The target is ribosome-binding factor A from Bryobacterales.

Target sequence: MDELRTRRVSETMREELSELIRFESSDPRLAEVDVTEVIVASDLRRADVLVSLPPGEAARQAALEGLEHARGYLKRQLAQRIDVHRMPELRFVPDSETSGAPLGRLLRRIRRGRPREDAPGKPE

Starting nanobody, numbered sequentially along the chain: QVQLVESGGGLVQAGDSLRLSCAASGRTDSLELMAWFRQAPGKEREFVAAISLRSGRAYYADSVRGRFTISKDNAKNTVNLRMNSLKSEDTAIYYCAAPARRGRVRPPDPGNYDYWGQGTQVTVSS

All structures and effects on binding described here are computed predictions of the interface, not measurements.

## Variant 1: positions 32 and 33

Problem: In the binder's CDR1, Glu32 forms a salt bridge with target Arg22, and Leu33 rests against target Phe23. How would E32P with L33Y change the interaction?

Solution: It is predicted to weaken it greatly, leaving no reliable binding pose. Proline removes a charge and constrains the backbone, while tyrosine adds bulk; either could be responsible. The starting design remains the template, the best design so far.

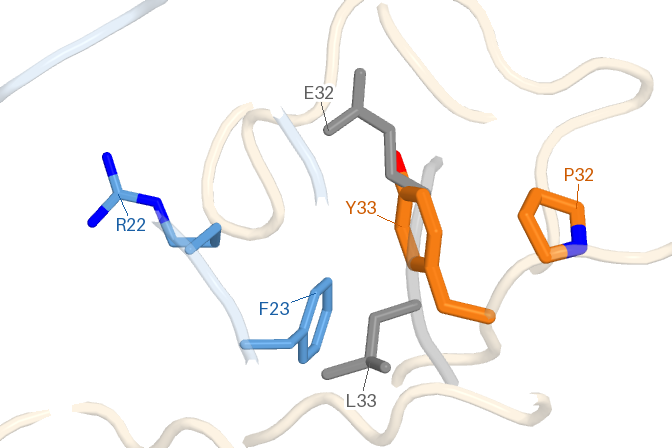
E32P and L33Y beside target Arg22 and Phe23, with old side chains gray, new ones orange and target residues blue. Throughout, dashed lines are the polar contacts of just the one model drawn; only those that persist from model to model count as bonds in the text.

## Variant 2: positions 33 and 52

Problem: Binder Leu33 touches target Phe23, and Ser52 in CDR2 hydrogen-bonds to target Glu19. What does L33T with S52W do to affinity?

Solution: It sharply lowers predicted affinity, and the template stays. No dependable pose emerges. Threonine offers less nonpolar surface and tryptophan may not fit in serine's space, but their effects cannot be separated.

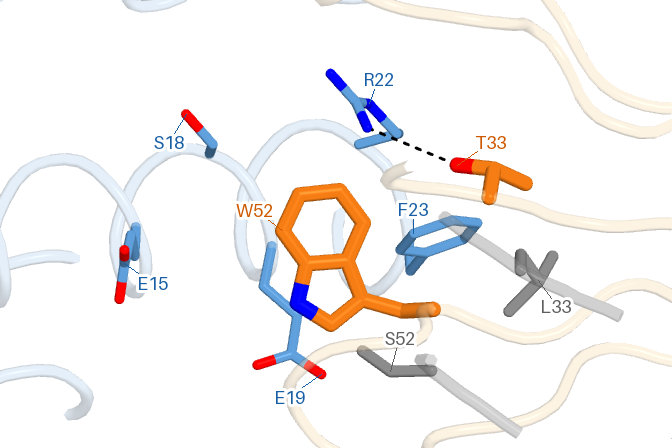
L33T and S52W near target Glu19, Arg22 and Phe23.

## Variant 3: positions 57 and 59

Problem: In CDR2, Arg57 pairs with target Glu16 and leans against the like-charged target Arg81. Binder Tyr59 lies against target Glu24 and hydrogen-bonds to it. Should we expect R57Y with Y59P to boost binding?

Solution: No, expect a steep decline, so neither replacement is kept. The binder's placement becomes uncertain, perhaps because it loses both a positive charge and a hydrogen-bond donor facing acidic residues.

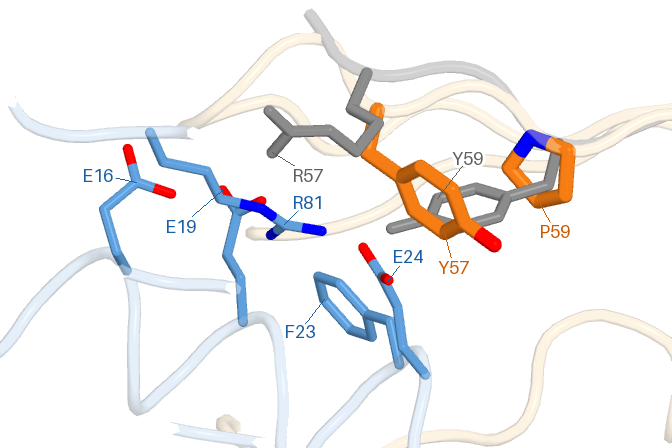
R57Y and Y59P overlaid on the template's pose, near target Glu16, Glu24 and Arg81.

## Variant 4: position 55

Problem: Ser55 in CDR2 hydrogen-bonds to target Glu19. Does S55R weaken or strengthen the association?

Solution: It strengthens the modelled association greatly and becomes the template. Arg55 lies along the target's helical Glu15, Glu16 and Glu19, forming salt bridges with Glu15 and Glu16 and a backbone hydrogen bond with Glu19. A long, positive side chain probably suits this acidic patch.

Binder Arg54 gives up its bridges to Glu16 and Glu19 and now sits near target Arg14. Binder Ser52 gains contact with target Phe23, and binder Arg104 hydrogen-bonds to the backbone of target Ser26.

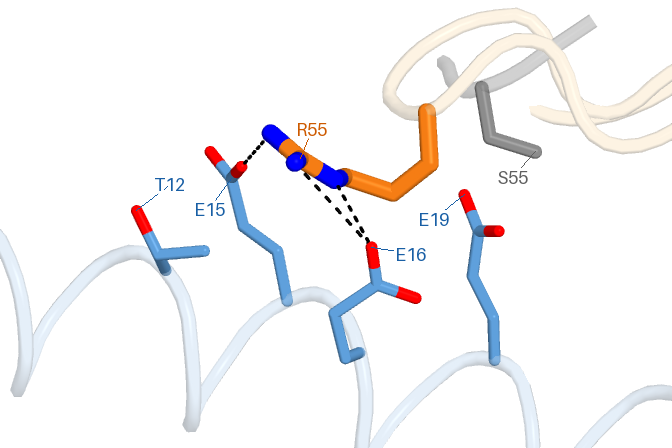
S55R beside target Glu15, Glu16 and Glu19.

## Variant 5: position 105

Problem: Val105 in CDR3 shares a backbone-to-backbone hydrogen bond with target Arg22 and sits against target Phe23. Does V105T compromise binding relative to the template?

Solution: Yes, predicted binding suffers, and valine stays. Thr105 still touches Phe23, but the backbone bond disappears, as do binder Arg104's bonds to the backbone of target Ser26 and Asp27. Binder Arg57 gains a salt bridge with target Glu16, while binder Arg102 approaches the like-charged Arg22. A hydroxyl beside the aromatic ring may unsettle the loop.

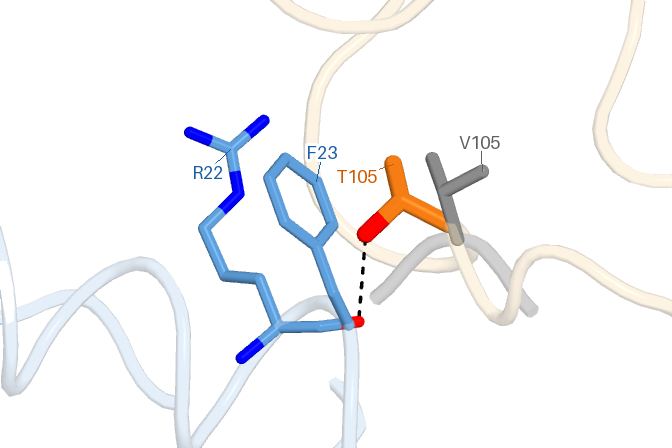
V105T beside target Arg22 and Phe23.

## Variant 6: position 55

Problem: Binder Arg55 spans target Glu15, Glu16 and Glu19. How would R55H change the interaction?

Solution: It would weaken it severely in the prediction, so arginine stays. No convincing pose remains. Histidine is shorter and mostly uncharged, but so is serine, which supports a pose, so the ring may also fit poorly.

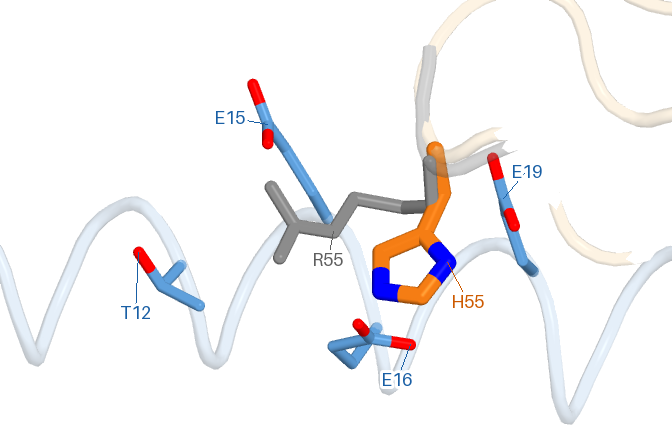
R55H overlaid on the template's pose, near target Glu15, Glu16 and Glu19.

## Variant 7: positions 32 and 55

Problem: Binder Glu32 pairs with target Arg22, and binder Arg55 with target Glu15 and Glu16. What does E32L with R55S do to affinity?

Solution: Computed affinity falls a long way, and the template is unchanged. Leu32 touches Arg22 without a salt bridge, while Ser55 hydrogen-bonds to target Glu19. Binder Arg54 recovers its bridges to Glu16 and Glu19, but the Phe23 and Ser26 contacts gained in variant 4 vanish. Undoing S55R probably explains much of the decline, though leucine may contribute.

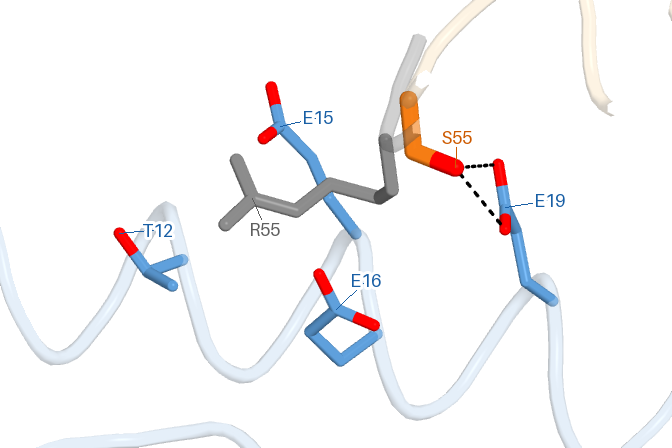
R55S beside target Glu15, Glu16 and Glu19.

## Variant 8: positions 58 and 104

Problem: Ala58 in CDR2 has no lasting target contact. Arg104 in CDR3 hydrogen-bonds to the backbone of target Ser26, Asp27 and Ala31, and also rests on Ala31. Should we expect A58P with R104L to boost binding?

Solution: Yes, a boost is predicted, and both replacements enter the template. Leu104 trades those hydrogen bonds for packing against target Arg22, Leu30 and Ala31, and binder Ser52 settles against target Glu19. Pro58 makes no persistent contact. Leucine may suit this partly nonpolar surface and proline may stiffen CDR2, but neither is tested alone.

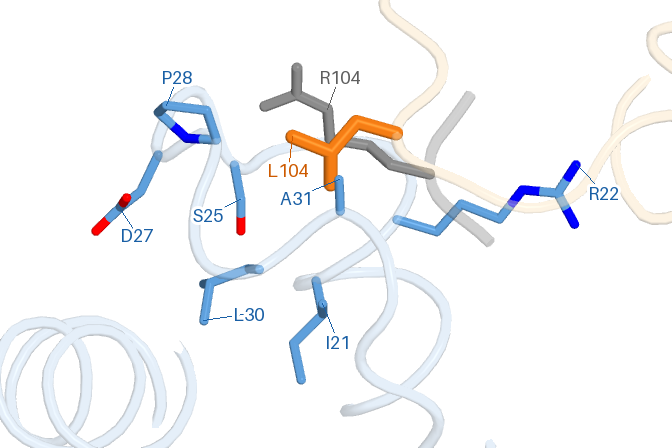
R104L near target Arg22, Leu30 and Ala31.

## Variant 9: position 57

Problem: Binder Arg57 rests against target Arg81 despite their like charges. Does R57D weaken or strengthen the association?

Solution: It weakens the predicted association drastically and is discarded. No trustworthy pose is found. Aspartate could in principle pair with Arg81, but it is short and may be repelled by nearby target Glu16, Glu19 and Glu24.

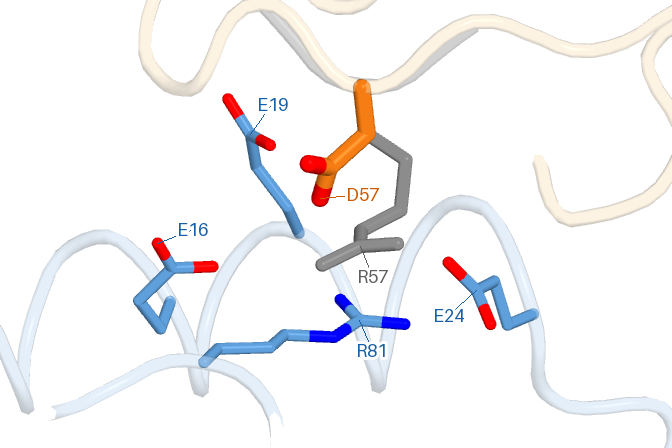
R57D overlaid on the template's pose, near target Glu16, Glu19, Glu24 and Arg81.

## Variant 10: position 59

Problem: Binder Tyr59 contacts target Glu24 through packing and a hydrogen bond. Does Y59E compromise binding?

Solution: Yes, the modelled loss is large, and tyrosine stays. The complex has no well-defined arrangement, probably because glutamate removes the ring and donor while setting one negative charge against another.

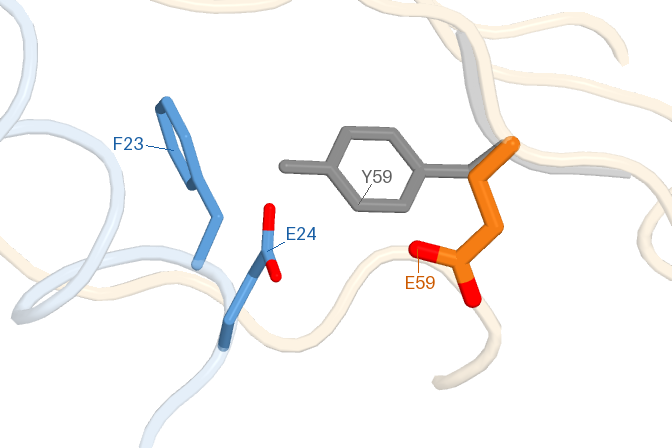
Y59E overlaid on the template's pose, near target Phe23 and Glu24.

## Variant 11: position 32

Problem: Binder Glu32 makes a salt bridge with target Arg22. How would E32D change the interaction?

Solution: It is predicted to strengthen it, and this variant becomes the template. Asp32 keeps the bridge and also packs against target Arg22 and Phe23. Binder Leu104 reaches target Ile21, while binder Ser52 loses its packing against target Glu19. The shorter acid may let the surfaces sit closer without sacrificing the charge pair.

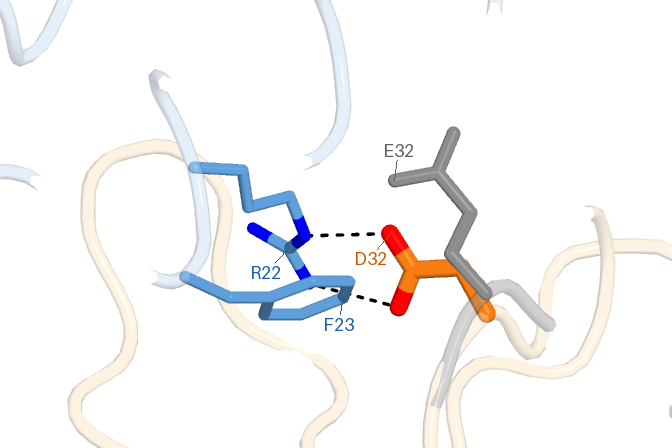
E32D beside target Arg22 and Phe23.

## Variant 12: position 103

Problem: Gly103 in CDR3 hydrogen-bonds through its backbone to target Arg22. What does G103I do to affinity?

Solution: It lowers expected affinity substantially, so glycine stays. Ile103 loses the bond and only grazes target Arg22 and Ala31, although binder Arg57 gains a salt bridge with target Glu16. The loop may need a backbone shape that glycine adopts easily and branched isoleucine resists.

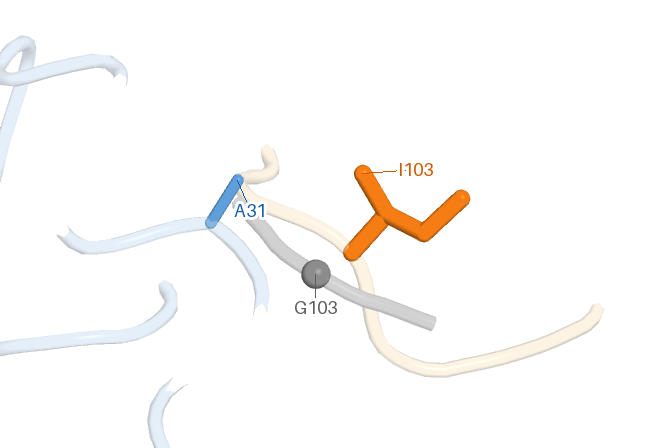
G103I near target Ala31, with the template overlaid on the variant's pose.

## Variant 13: position 32

Problem: Binder Asp32 pairs with target Arg22 and touches target Phe23. Should we expect D32L to boost binding?

Solution: No, expect a decline; the template keeps aspartate. Leu32 still lies against Arg22 but loses the salt bridge and the Phe23 contact, and binder Leu104 no longer touches target Ile21. Since leucine and aspartate branch alike, the negative charge probably matters.

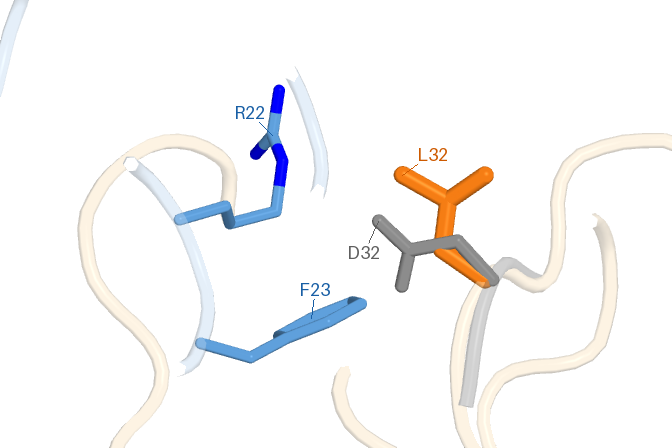
D32L beside target Arg22 and Phe23.

## Variant 14: positions 33 and 55

Problem: Binder Leu33 contacts target Phe23, while binder Arg55 engages target Glu15, Glu16 and Glu19. Does L33Y with R55P weaken or strengthen the association?

Solution: It weakens the computed association greatly, and both are dropped. No reliable pose results. Proline lacks arginine's charge and backbone NH, and tyrosine may crowd Phe23, but the individual costs are unknown.

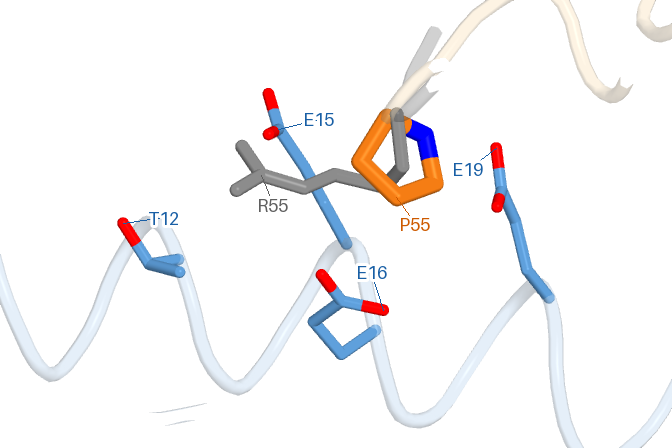
R55P overlaid on the template's pose, near target Glu15, Glu16 and Glu19.

## Variant 15: position 52

Problem: Binder Ser52 hydrogen-bonds to target Glu19 and touches target Phe23. Does S52M compromise binding?

Solution: Yes, it is predicted to compromise it severely, and serine stays. The binder finds no clear placement. Methionine lacks the hydroxyl and, like tryptophan in variant 2, may be too large here.

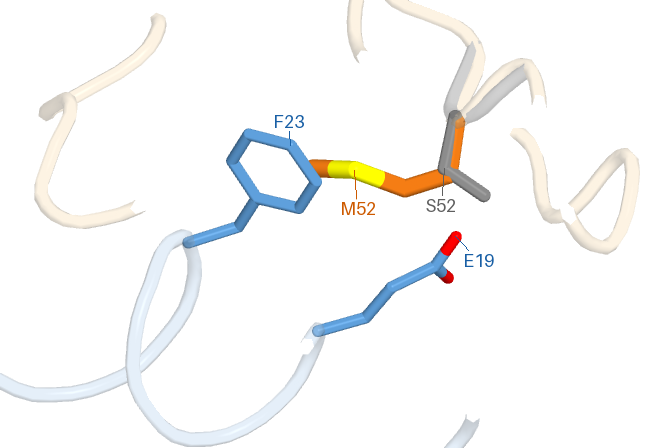
S52M overlaid on the template's pose, near target Glu19 and Phe23.

## What the target wants

The best design carries E32D, S55R, A58P and R104L. Its interface is confidently modelled, and its predicted binding is far better than the starting design's.

Final sequence: QVQLVESGGGLVQAGDSLRLSCAASGRTDSLDLMAWFRQAPGKEREFVAAISLRRGRPYYADSVRGRFTISKDNAKNTVNLRMNSLKSEDTAIYYCAAPARRGLVRPPDPGNYDYWGQGTQVTVSS

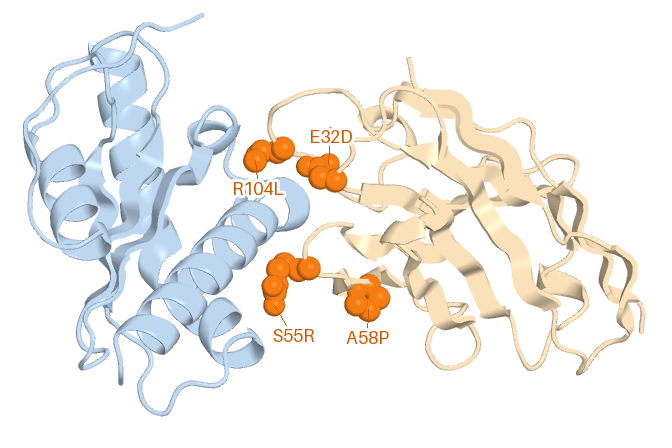
The final complex, with the target pale blue, the binder pale orange and side chains that differ from the start as orange spheres.

The predictions favor a binder matched to the target's acidic patch and to neighboring Arg22 and Phe23. Arginine at binder position 55, facing Glu15, Glu16 and Glu19, gives the largest gain. Small, polar Ser52 and the ring and hydroxyl of Tyr59 suit target Glu19 and Glu24 respectively, and Arg57 is preferred to aspartate despite nearby target Arg81.

Target Arg22 favors a short acid at binder position 32 and backbone hydrogen bonds from Gly103 and Val105. Target Phe23 is covered by nonpolar Leu33, Val105 and Pro107, although Leu33 is never replaced alone and Pro107 is untested. Binder Leu104 lies against target Ile21, Arg22, Ser25, Ser26 and Ala31, but its predicted benefit cannot be separated from that of Pro58.

In the binder, the predictions argue against acids at 57 or 59, bulk at 52 or 103, threonine at 105, and giving up the charge at 32 or 55.